Editing a nanobody against a polymerase beta nucleotidyltransferase domain

The target is a polymerase beta nucleotidyltransferase domain-containing protein from the Patescibacteria group: MGRIVLDGRDIEPLKAVGVKAVILFGSQALGIAREGGDWDVAVIGSKSKVAYDAVYDIMTAKINQLVDIDIVFLREAPLELQKHVAKYGVVLFQESPNVFADFKQRLMLDYADFAPHRYIFQKATMDRIPL

The starting nanobody, numbered sequentially along its chain, is: QVQLVESGGGLVQAGGSLRLSCAASGSILSDYPMGWYRQAPGKQRELVAAISTSGRILYADSVKGRFTLSRDNAKNTVYLQMNSLKPEDTAVYYCNVRSEGRYWGQGTQVTVSS

This is the structural model for those sequences.
Amino acid sequence: MGRIVLDGRDIEPLKAVGVKAVILFGSQALGIAREGGDWDVAVIGSKSKVAYDAVYDIMTAKINQLVDIDIVFLREAPLELQKHVAKYGVVLFQESPNVFADFKQRLMLDYADFAPHRYIFQKATMDRIPL
Amino acid sequence: QVQLVESGGGLVQAGGSLRLSCAASGSILSDYPMGWYRQAPGKQRELVAAISTSGRILYADSVKGRFTLSRDNAKNTVYLQMNSLKPEDTAVYYCNVRSEGRYWGQGTQVTVSS
């Protein structure tokens, strides 16, 4: 099966509607998809109708098979899904070389902001239990 | 929050035609694409045809040339014209929108007799 490649004609409409990156995840990204299996696509950029349609239409054209294409905008996705995409996602397009890397870095910083509170709670619990 | 009602199914002889309708309530128009799915007894639900808000349409290979998907935005309705029907087209047919959370209605039964 050939890889999905987005070229300049694909990319310009995406940039025009505020799509900063398109990232493949799920079984297709892991190389374990069944024939006719769903395509899971993550988008970095503001959620909008025009952005959704642009991504859907381009993926439809490149896949050229009638398959389900599930599109999620990462900013609005649950944290666990964002972490999954950060770990296993395959970049199909990004408007600059750093878009996906910056997303991963921001995600790591957001997780670290929760970690101090978790440590304080865990430390208080451990101090009550003799070691 | 979208409610979808499928209609137009029935019993038809092989070679016949049916037109399915999918009426929607709530706002589905240009935000997400819509599609038709079918599920035969004991089989997984499969995507049959899909249309984007920009009008790009794709069909499963098994129905190309026989089925025609169309949309009437003024009526919030999507249609599936099914011609040259075959016994293997027998299934419950569903329409759906591509939105947060996917739900399935009762569908409409299509039965093609030989």
């Amino acid at each position: 099966m050939g890889r999905i490649v987005l070229d300049g004609r694909d990319i310009e409409p995406l940039k025009a509607v505020g799509v900063k990156a398109v990232i493949l995840f799920g079984s297709q990204a892991l190389g374990i998809a069944r024939e006719g299996g769903d395509w899971d696509v993550a988008v970095i950029g503001s959620k909008s109708k025009v952005a959704y349609d642009a991504v859907y239409d381009i993926m439809t054209a490149k896949i050229n098979q009638l398959v389900d294409i599930d599109i999620v905008f990462l900013r609005e996705a649950p944290l666990e899904l964002q972490k999954h995409v950060a770990k296993y996602g395959v970049v199909l397009f990004q408007e600059s070389p750093n878009v996906f890397a910056d997303f991963k870095q921001r995600l790591m910083l957001d997780y670290a902001d929760f970690a101090p509170h978790r440590y304080i709670f865990q430390k208080a619990t451990m101090d009550r239990i003799p070691l | 929050q979208v409610q979808l009602v499928e209609s137009g199914g029935g019993l038809v002889q092989a070679g016949g035609s049916l037109r399915l309708s999918c009426a929607a309530s709530g706002s589905i128009l240009s935000d997400y694409p819509m599609g038709w799915y079918r599920q035969a007894p004991g089989k997984q639900r499969e995507l049959v045809a899909a249309i984007s808000t920009s009008g790009r349409i794709l069909y499963a290979d098994s129905v190309k040339g026989r089925f025609t998907l169309s949309r009437d935005n003024a009526k919030n309705t999507v249609y599936l014209q099914m011609n040259s029907l075959k016994p293997e087209d027998t299934a419950v047919y569903y329409c759906n929108v591509r939105s947060e959370g996917r739900y399935w209605g009762q569908g409409t039964q299509v039965t093609v007799s030989s």

Nothing here is measured in a lab; every structure and every outcome is a computed prediction.

Which direction does predicted affinity move with Arg56Leu + Arg102Lys? Downward, relative to the template, meaning the best design so far. The binder's Arg56 in CDR2 rests against target Thr60, and its Arg102 in CDR3 forms a salt bridge with target Asp70. Leucine gives up a charge and lysine offers fewer hydrogen bonds, but the variant cannot be placed reliably and neither edit can be singled out.

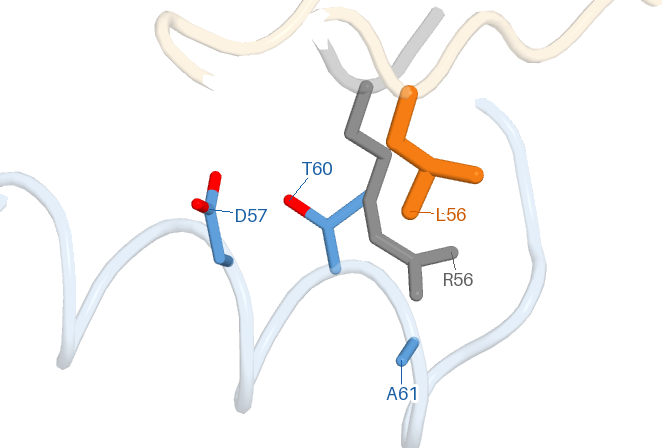
Arg56Leu near target Asp57, Thr60 and Ala61, with the old side chain gray, the new one orange and target residues blue. Dashes in these pictures mark polar contacts in a single prediction; the discussion ignores those that don't recur across predictions.

Is any binding penalty predicted for Ser54Gly + Arg98Asp? Yes, there is a penalty. In the template, Ser54 of CDR2 hydrogen-bonds to target Asp57, and Arg98 of CDR3 pairs with target Asp68. Glycine removes a hydroxyl, while aspartate would face a like charge. Either could matter, and no dependable pose emerges to decide between them.

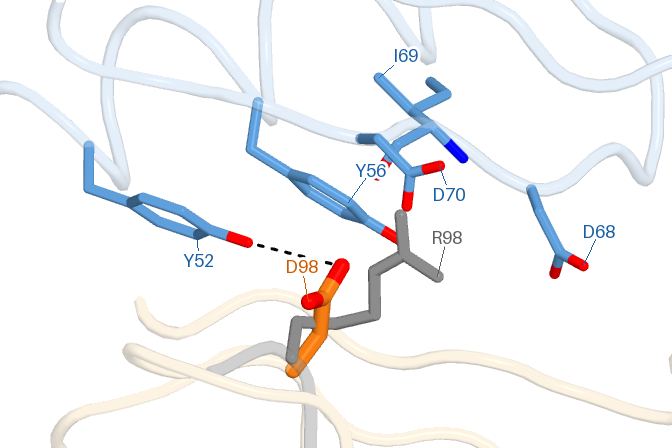
Arg98Asp with target Tyr52, Tyr56, Asp68, Ile69 and Asp70.

Suppose we claim that the Ser99Ala variant and the template are predicted to bind about equally. True or false? False; the variant is expected to bind worse. The binder's Ser99, in CDR3, has no consistent contact with the target, and the variant's placement is uncertain, so the contacts do not explain this loss.

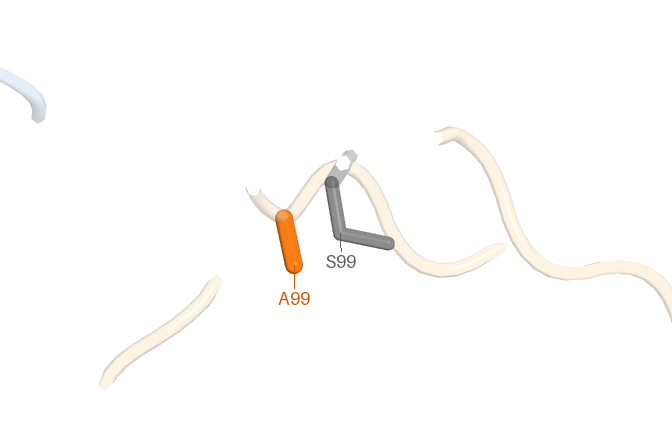
Ser99Ala, with the variant laid onto the template's pose and no target residue close enough to draw.

True or false: with Thr53Pro, the binder is no longer predicted to bind as well as the template? False; predicted binding improves. Thr53 in CDR2 packs against target Asp53, whereas proline reaches Asp53, Tyr56 and Asp57 along the same helix. The backbone of the binder's Ser54 also gains a hydrogen bond to Asp57. Proline restricts backbone rotation and may hold the loop in a shape that suits the helix. This variant becomes the template.

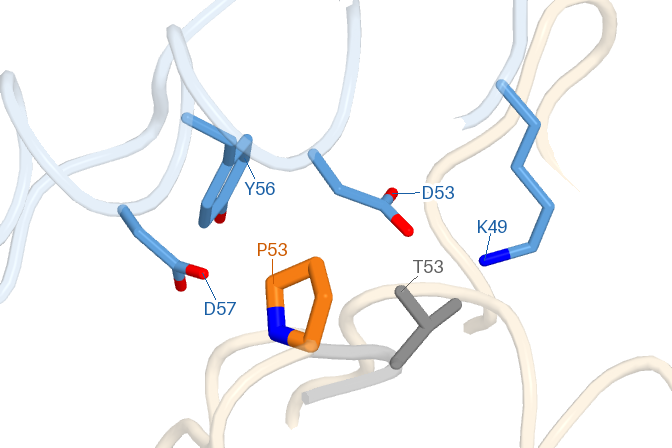
Thr53Pro with target Lys49, Asp53, Tyr56 and Asp57.

Does Arg98Met cost us anything in predicted binding? Yes, a great deal. In the new template, the binder's Arg98 forms salt bridges with target Asp68 and Asp70 and hydrogen-bonds to the backbone of Ile69. Methionine cannot reproduce these side-chain bonds, and the variant finds no convincing pose. This arrangement seems to depend on arginine at the acidic strand.

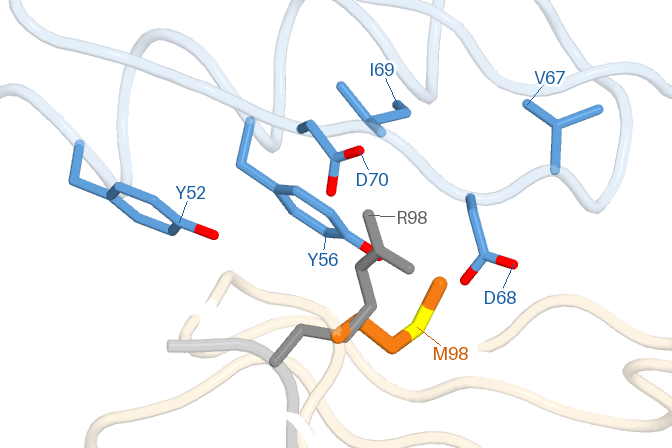
Arg98Met with target Tyr52, Tyr56, Val67, Asp68, Ile69 and Asp70.

Which way does predicted affinity go with Leu58Lys + Arg98Met? Sharply upward. Leu58 in CDR2 packs against target Asn64 and Leu66, while lysine only grazes Thr60 and Leu66. The binder shifts, and Met98 trades arginine's salt bridges for packing on target Tyr56 and a backbone-to-backbone hydrogen bond with Ile71.

In the shift, the binder's Tyr32 gains target Tyr52, Pro53 exchanges target Tyr56 for Lys49, and the Ser54 backbone bonds to target Asp53. Hydrogen bonds from binder Asp31 to Lys49 and from binder Ser52 to Asp57 disappear. Since Arg98Met alone does badly, Lys58 appears to allow an arrangement in which methionine is useful, although Leu58Lys is never tested alone. Both edits enter the template.

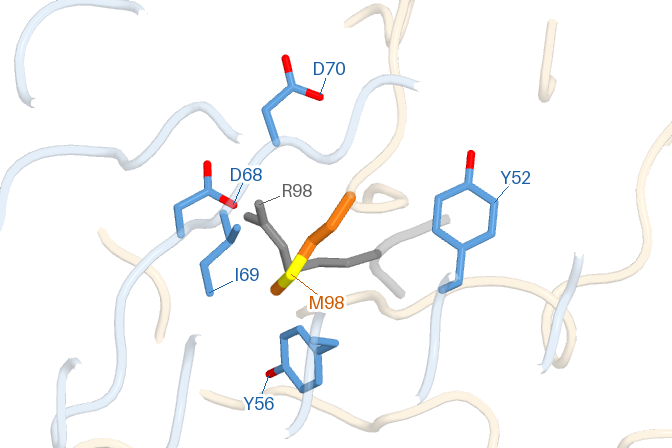
Arg98Met, made together with Leu58Lys, with target Tyr52, Tyr56, Asp68, Ile69 and Asp70.

Does Arg56His carry a predicted binding penalty? Yes, a large one. The binder's Arg56 now forms salt bridges with both Asp53 and Asp57 on the target helix. Histidine is shorter and mostly uncharged at neutral pH, so it probably cannot span the two acids. The variant has no trustworthy pose.

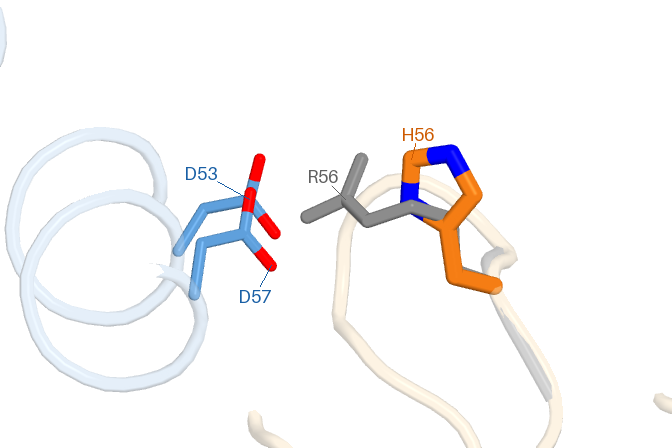
Arg56His near target Asp53 and Asp57, with the variant laid onto the template's pose.

The Pro53Ser variant and the template should bind about equally: true or false? False; the variant is predicted to bind far worse. The binder's Pro53 packs against target Lys49, Tyr52 and Asp53. Serine keeps Lys49 and adds hydrogen bonds to Asp53, but loses Tyr52. Elsewhere, binder Asp31 leaves Lys49, Ser99 stops packing on Tyr52, and Glu100 loses its backbone bond to target Asp70. The new hydrogen bonds apparently cannot replace the ring's shape and stiffness.

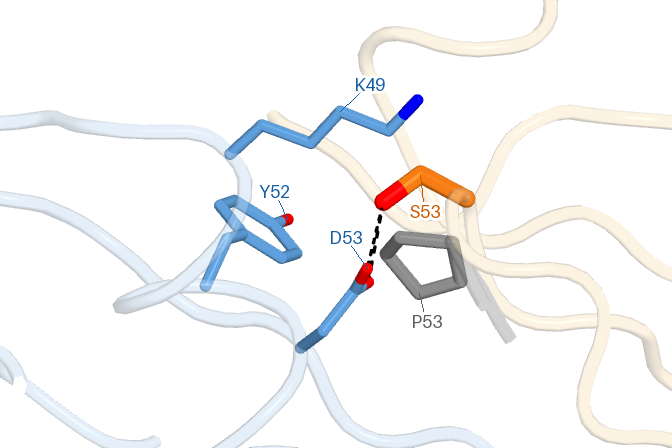
Pro53Ser with target Lys49, Tyr52 and Asp53.

Is it true that Tyr32His leaves the binder with weaker predicted binding than the template? True, it is expected to bind less well. Tyr32 in CDR1 lies against target Tyr52, while histidine keeps no lasting contact. The binder also loses the packing of Asp31 on Lys49 and Ser52 on Tyr56, along with the Ser54 backbone bond to Asp53. The smaller, more polar ring may fail to seat CDR1 against the helix.

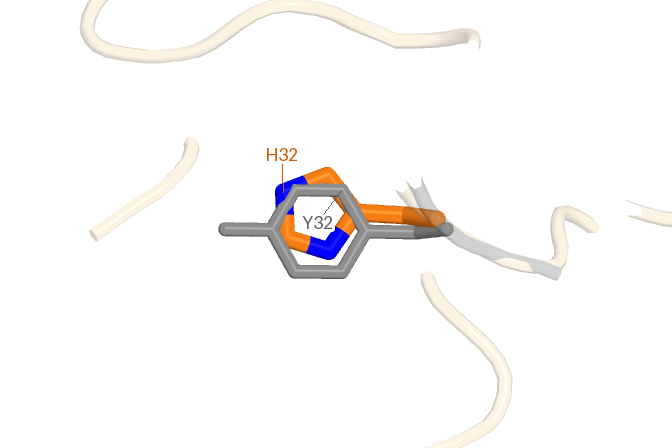
Tyr32His, with the old binder laid onto the new pose and no target residue near enough to draw.

Do we give up any predicted binding with Tyr32Trp + Pro33Leu? Yes, and the loss is large. Both CDR1 residues pack on target Tyr52, and Pro33 also meets target Tyr56. The replacements are bulkier, and leucine frees a backbone that proline restrains. Crowding or a changed loop shape is plausible, but the pose is unresolved and the two edits cannot be separated.

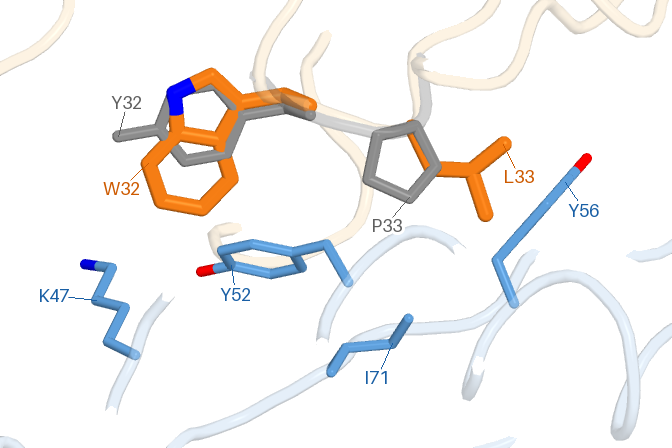
Tyr32Trp + Pro33Leu near target Lys47, Tyr52, Tyr56 and Ile71, with the variant laid onto the template's pose.

Where does Lys58Ser take the predicted affinity? Steeply downward. The binder's Lys58 only brushes target Thr60 and Leu66, and serine still brushes Leu66. Yet the Arg56 salt bridge to target Asp53 goes, as do Ser99's packing on Tyr52 and Glu100's backbone bond to Asp70. Local contacts do not account for so large a drop. Lysine's length or its charge near an acidic surface may help sustain the whole pose.

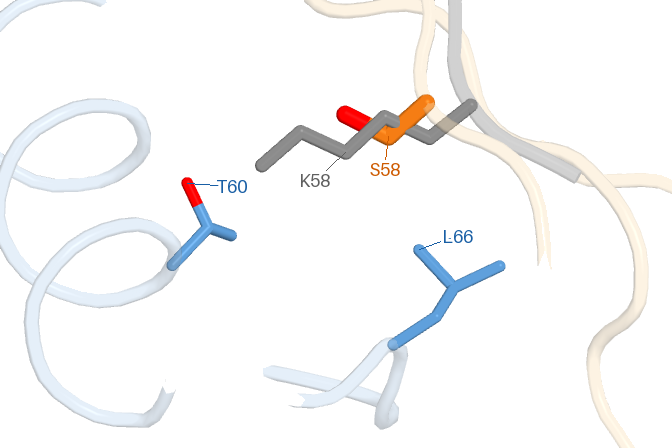
Lys58Ser with target Thr60 and Leu66.

Is there a predicted penalty for Pro53Ile + Tyr59Val? Yes, a heavy one. Isoleucine keeps proline's contacts with target Lys49 and Tyr52 but drops Asp53, while CDR2 position 59 skims target Leu66 with either side chain. Binder Asp31 gains a salt bridge to Lys49, but Ser99 loses its packing on Tyr52, and Glu100 loses its backbone bond to Asp70 and its packing on Val72. The resemblance to Pro53Ser suggests that losing proline unsettles CDR3, though Tyr59Val may contribute.

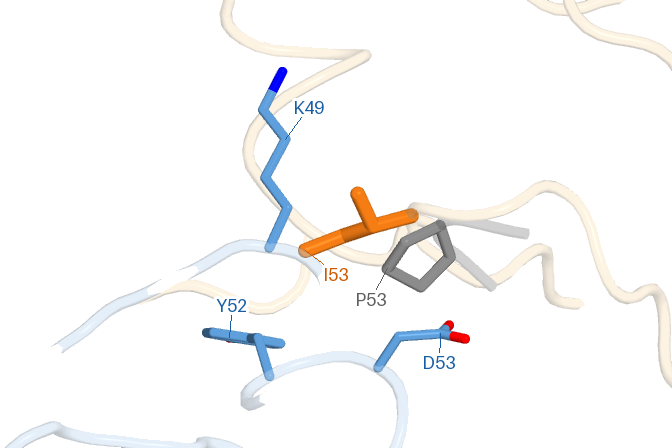
Pro53Ile with target Lys49, Tyr52 and Asp53.

Can we claim that the Glu100Arg variant and the template have about the same predicted affinity? No; the variant is expected to bind much worse. Glu100 in CDR3 forms a salt bridge with target Lys47, bonds through its backbone to Asp70 and Ile71, and packs on Val72, though it sits near the like-charged Glu76. Arginine instead pairs with target Asp40 and Asp70. Meanwhile binder Asp31, Tyr32 and Pro53 lose their packing on Lys49, Tyr52 and Asp53, respectively. The new salt bridges seem to come at the price of the fit to both strand and helix.

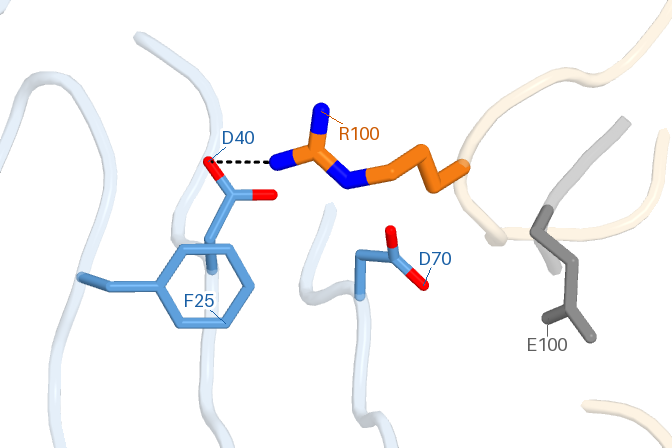
Glu100Arg near target Phe25, Asp40 and Asp70, with the old binder laid onto the new pose.

True or false: with Asp31Ser + Ala50Thr, predicted binding falls short of the template's? True, it falls short. Asp31 in CDR1 packs on target Lys49, whereas serine only just reaches Lys49 and Asp53. In CDR2, threonine turns Ala50's faint contact with target Leu66 into packing. The pose shifts: binder Tyr32 moves from Tyr52 to Lys49, framework Leu47 meets Asp68, and Ser52 bonds to Asp57. Pro53 loses Lys49, and Ser54 loses its backbone bond to Asp53. The rearranged fit looks poorer, and either edit could be responsible.

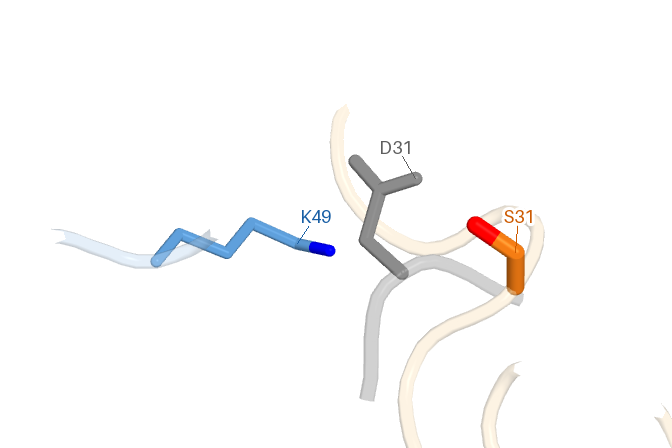
Asp31Ser near target Lys49, with the old binder laid onto the new pose.

Does Ser54Glu cost anything in predicted binding? Yes, it costs a lot. The binder's Ser54 hydrogen-bonds to target Asp53 through both its backbone and its hydroxyl. Glutamate is longer and cannot normally donate that side-chain bond, and it would set one acid beside another. These are likely reasons only, as the variant does not settle into a clear pose.

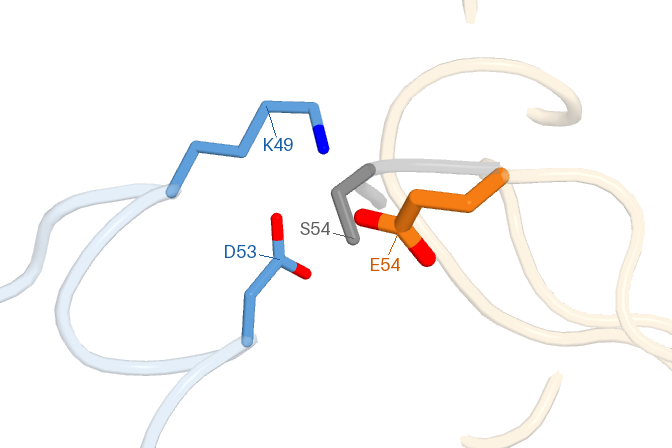
Ser54Glu with target Lys49 and Asp53.

In which direction does Asp31Ile move the predicted affinity? Far downward. The binder's Asp31 lies against target Lys49, where a negative charge is a natural partner. Isoleucine is branched and nonpolar, and its variant cannot be positioned with confidence. Together with the earlier serine variant, this suggests a preference for an acid here.

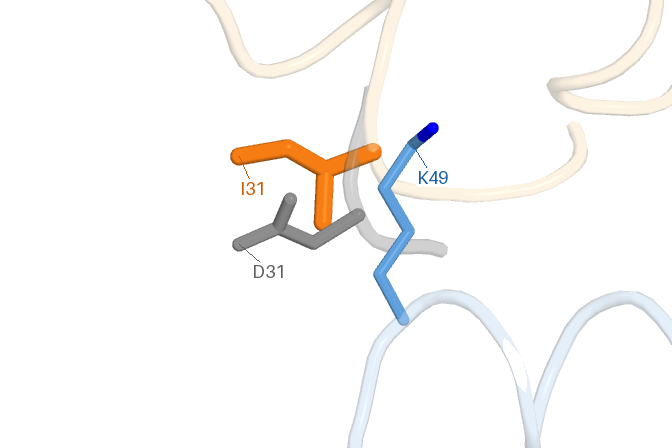
Asp31Ile with target Lys49.

Should we expect a binding penalty from Ser54Arg? Yes, a severe one is predicted. The edit replaces the hydroxyl that bonds to target Asp53 with a long, positive side chain, and no reliable pose results. Since glutamate and arginine both do badly, charge alone is not the explanation. The position more probably needs a small hydrogen-bond donor.

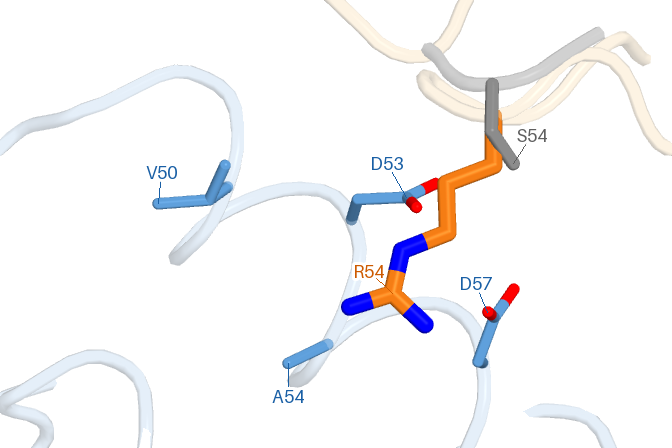
Ser54Arg near target Val50, Asp53, Ala54 and Asp57, with the variant laid onto the template's pose.

The best design overall carries Thr53Pro + Leu58Lys + Arg98Met. It is predicted to bind far better than the starting nanobody, though its modelled interface is only moderately confident.

Its sequence is: QVQLVESGGGLVQAGGSLRLSCAASGSILSDYPMGWYRQAPGKQRELVAAISPSGRIKYADSVKGRFTLSRDNAKNTVYLQMNSLKPEDTAVYYCNVMSEGRYWGQGTQVTVSS

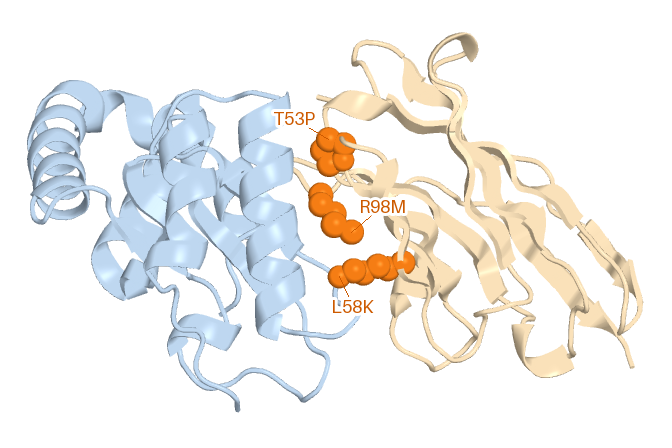
The final complex, with the target pale blue, the binder pale orange and the side chains that differ from the start as orange spheres.

What does this target want from a binder? Against its helix, the predictions favor an acid at binder position 31 beside Lys49, tyrosine at 32 and proline at 33 against the target's tyrosines, and proline at 53. The helix's acidic side is best served by a small serine at binder position 54, bonded to Asp53, and an arginine at 56 that reaches both Asp53 and Asp57.

In CDR3, they favor methionine at 98 on target Tyr56, provided lysine occupies binder position 58. Ser99 meets target Tyr52, Glu100 pairs with target Lys47, and Arg102 pairs with target Asp68, while the backbone at 98 and 100 bonds to the strand at Ile71. The framework adds Tyr37 on target Asp68, Gln44 on Arg34 and Leu47 on Leu66 and Val67, none of them tested by an edit.

The predictions argue against long charged side chains at binder position 54, replacing Pro53, shortening Arg56 or Lys58, a nonpolar residue at 31 and reversing the charge at 100. They also warn against judging an edit by its own contacts alone, because a new hydrogen bond or salt bridge can come with a poorer fit across the rest of the interface.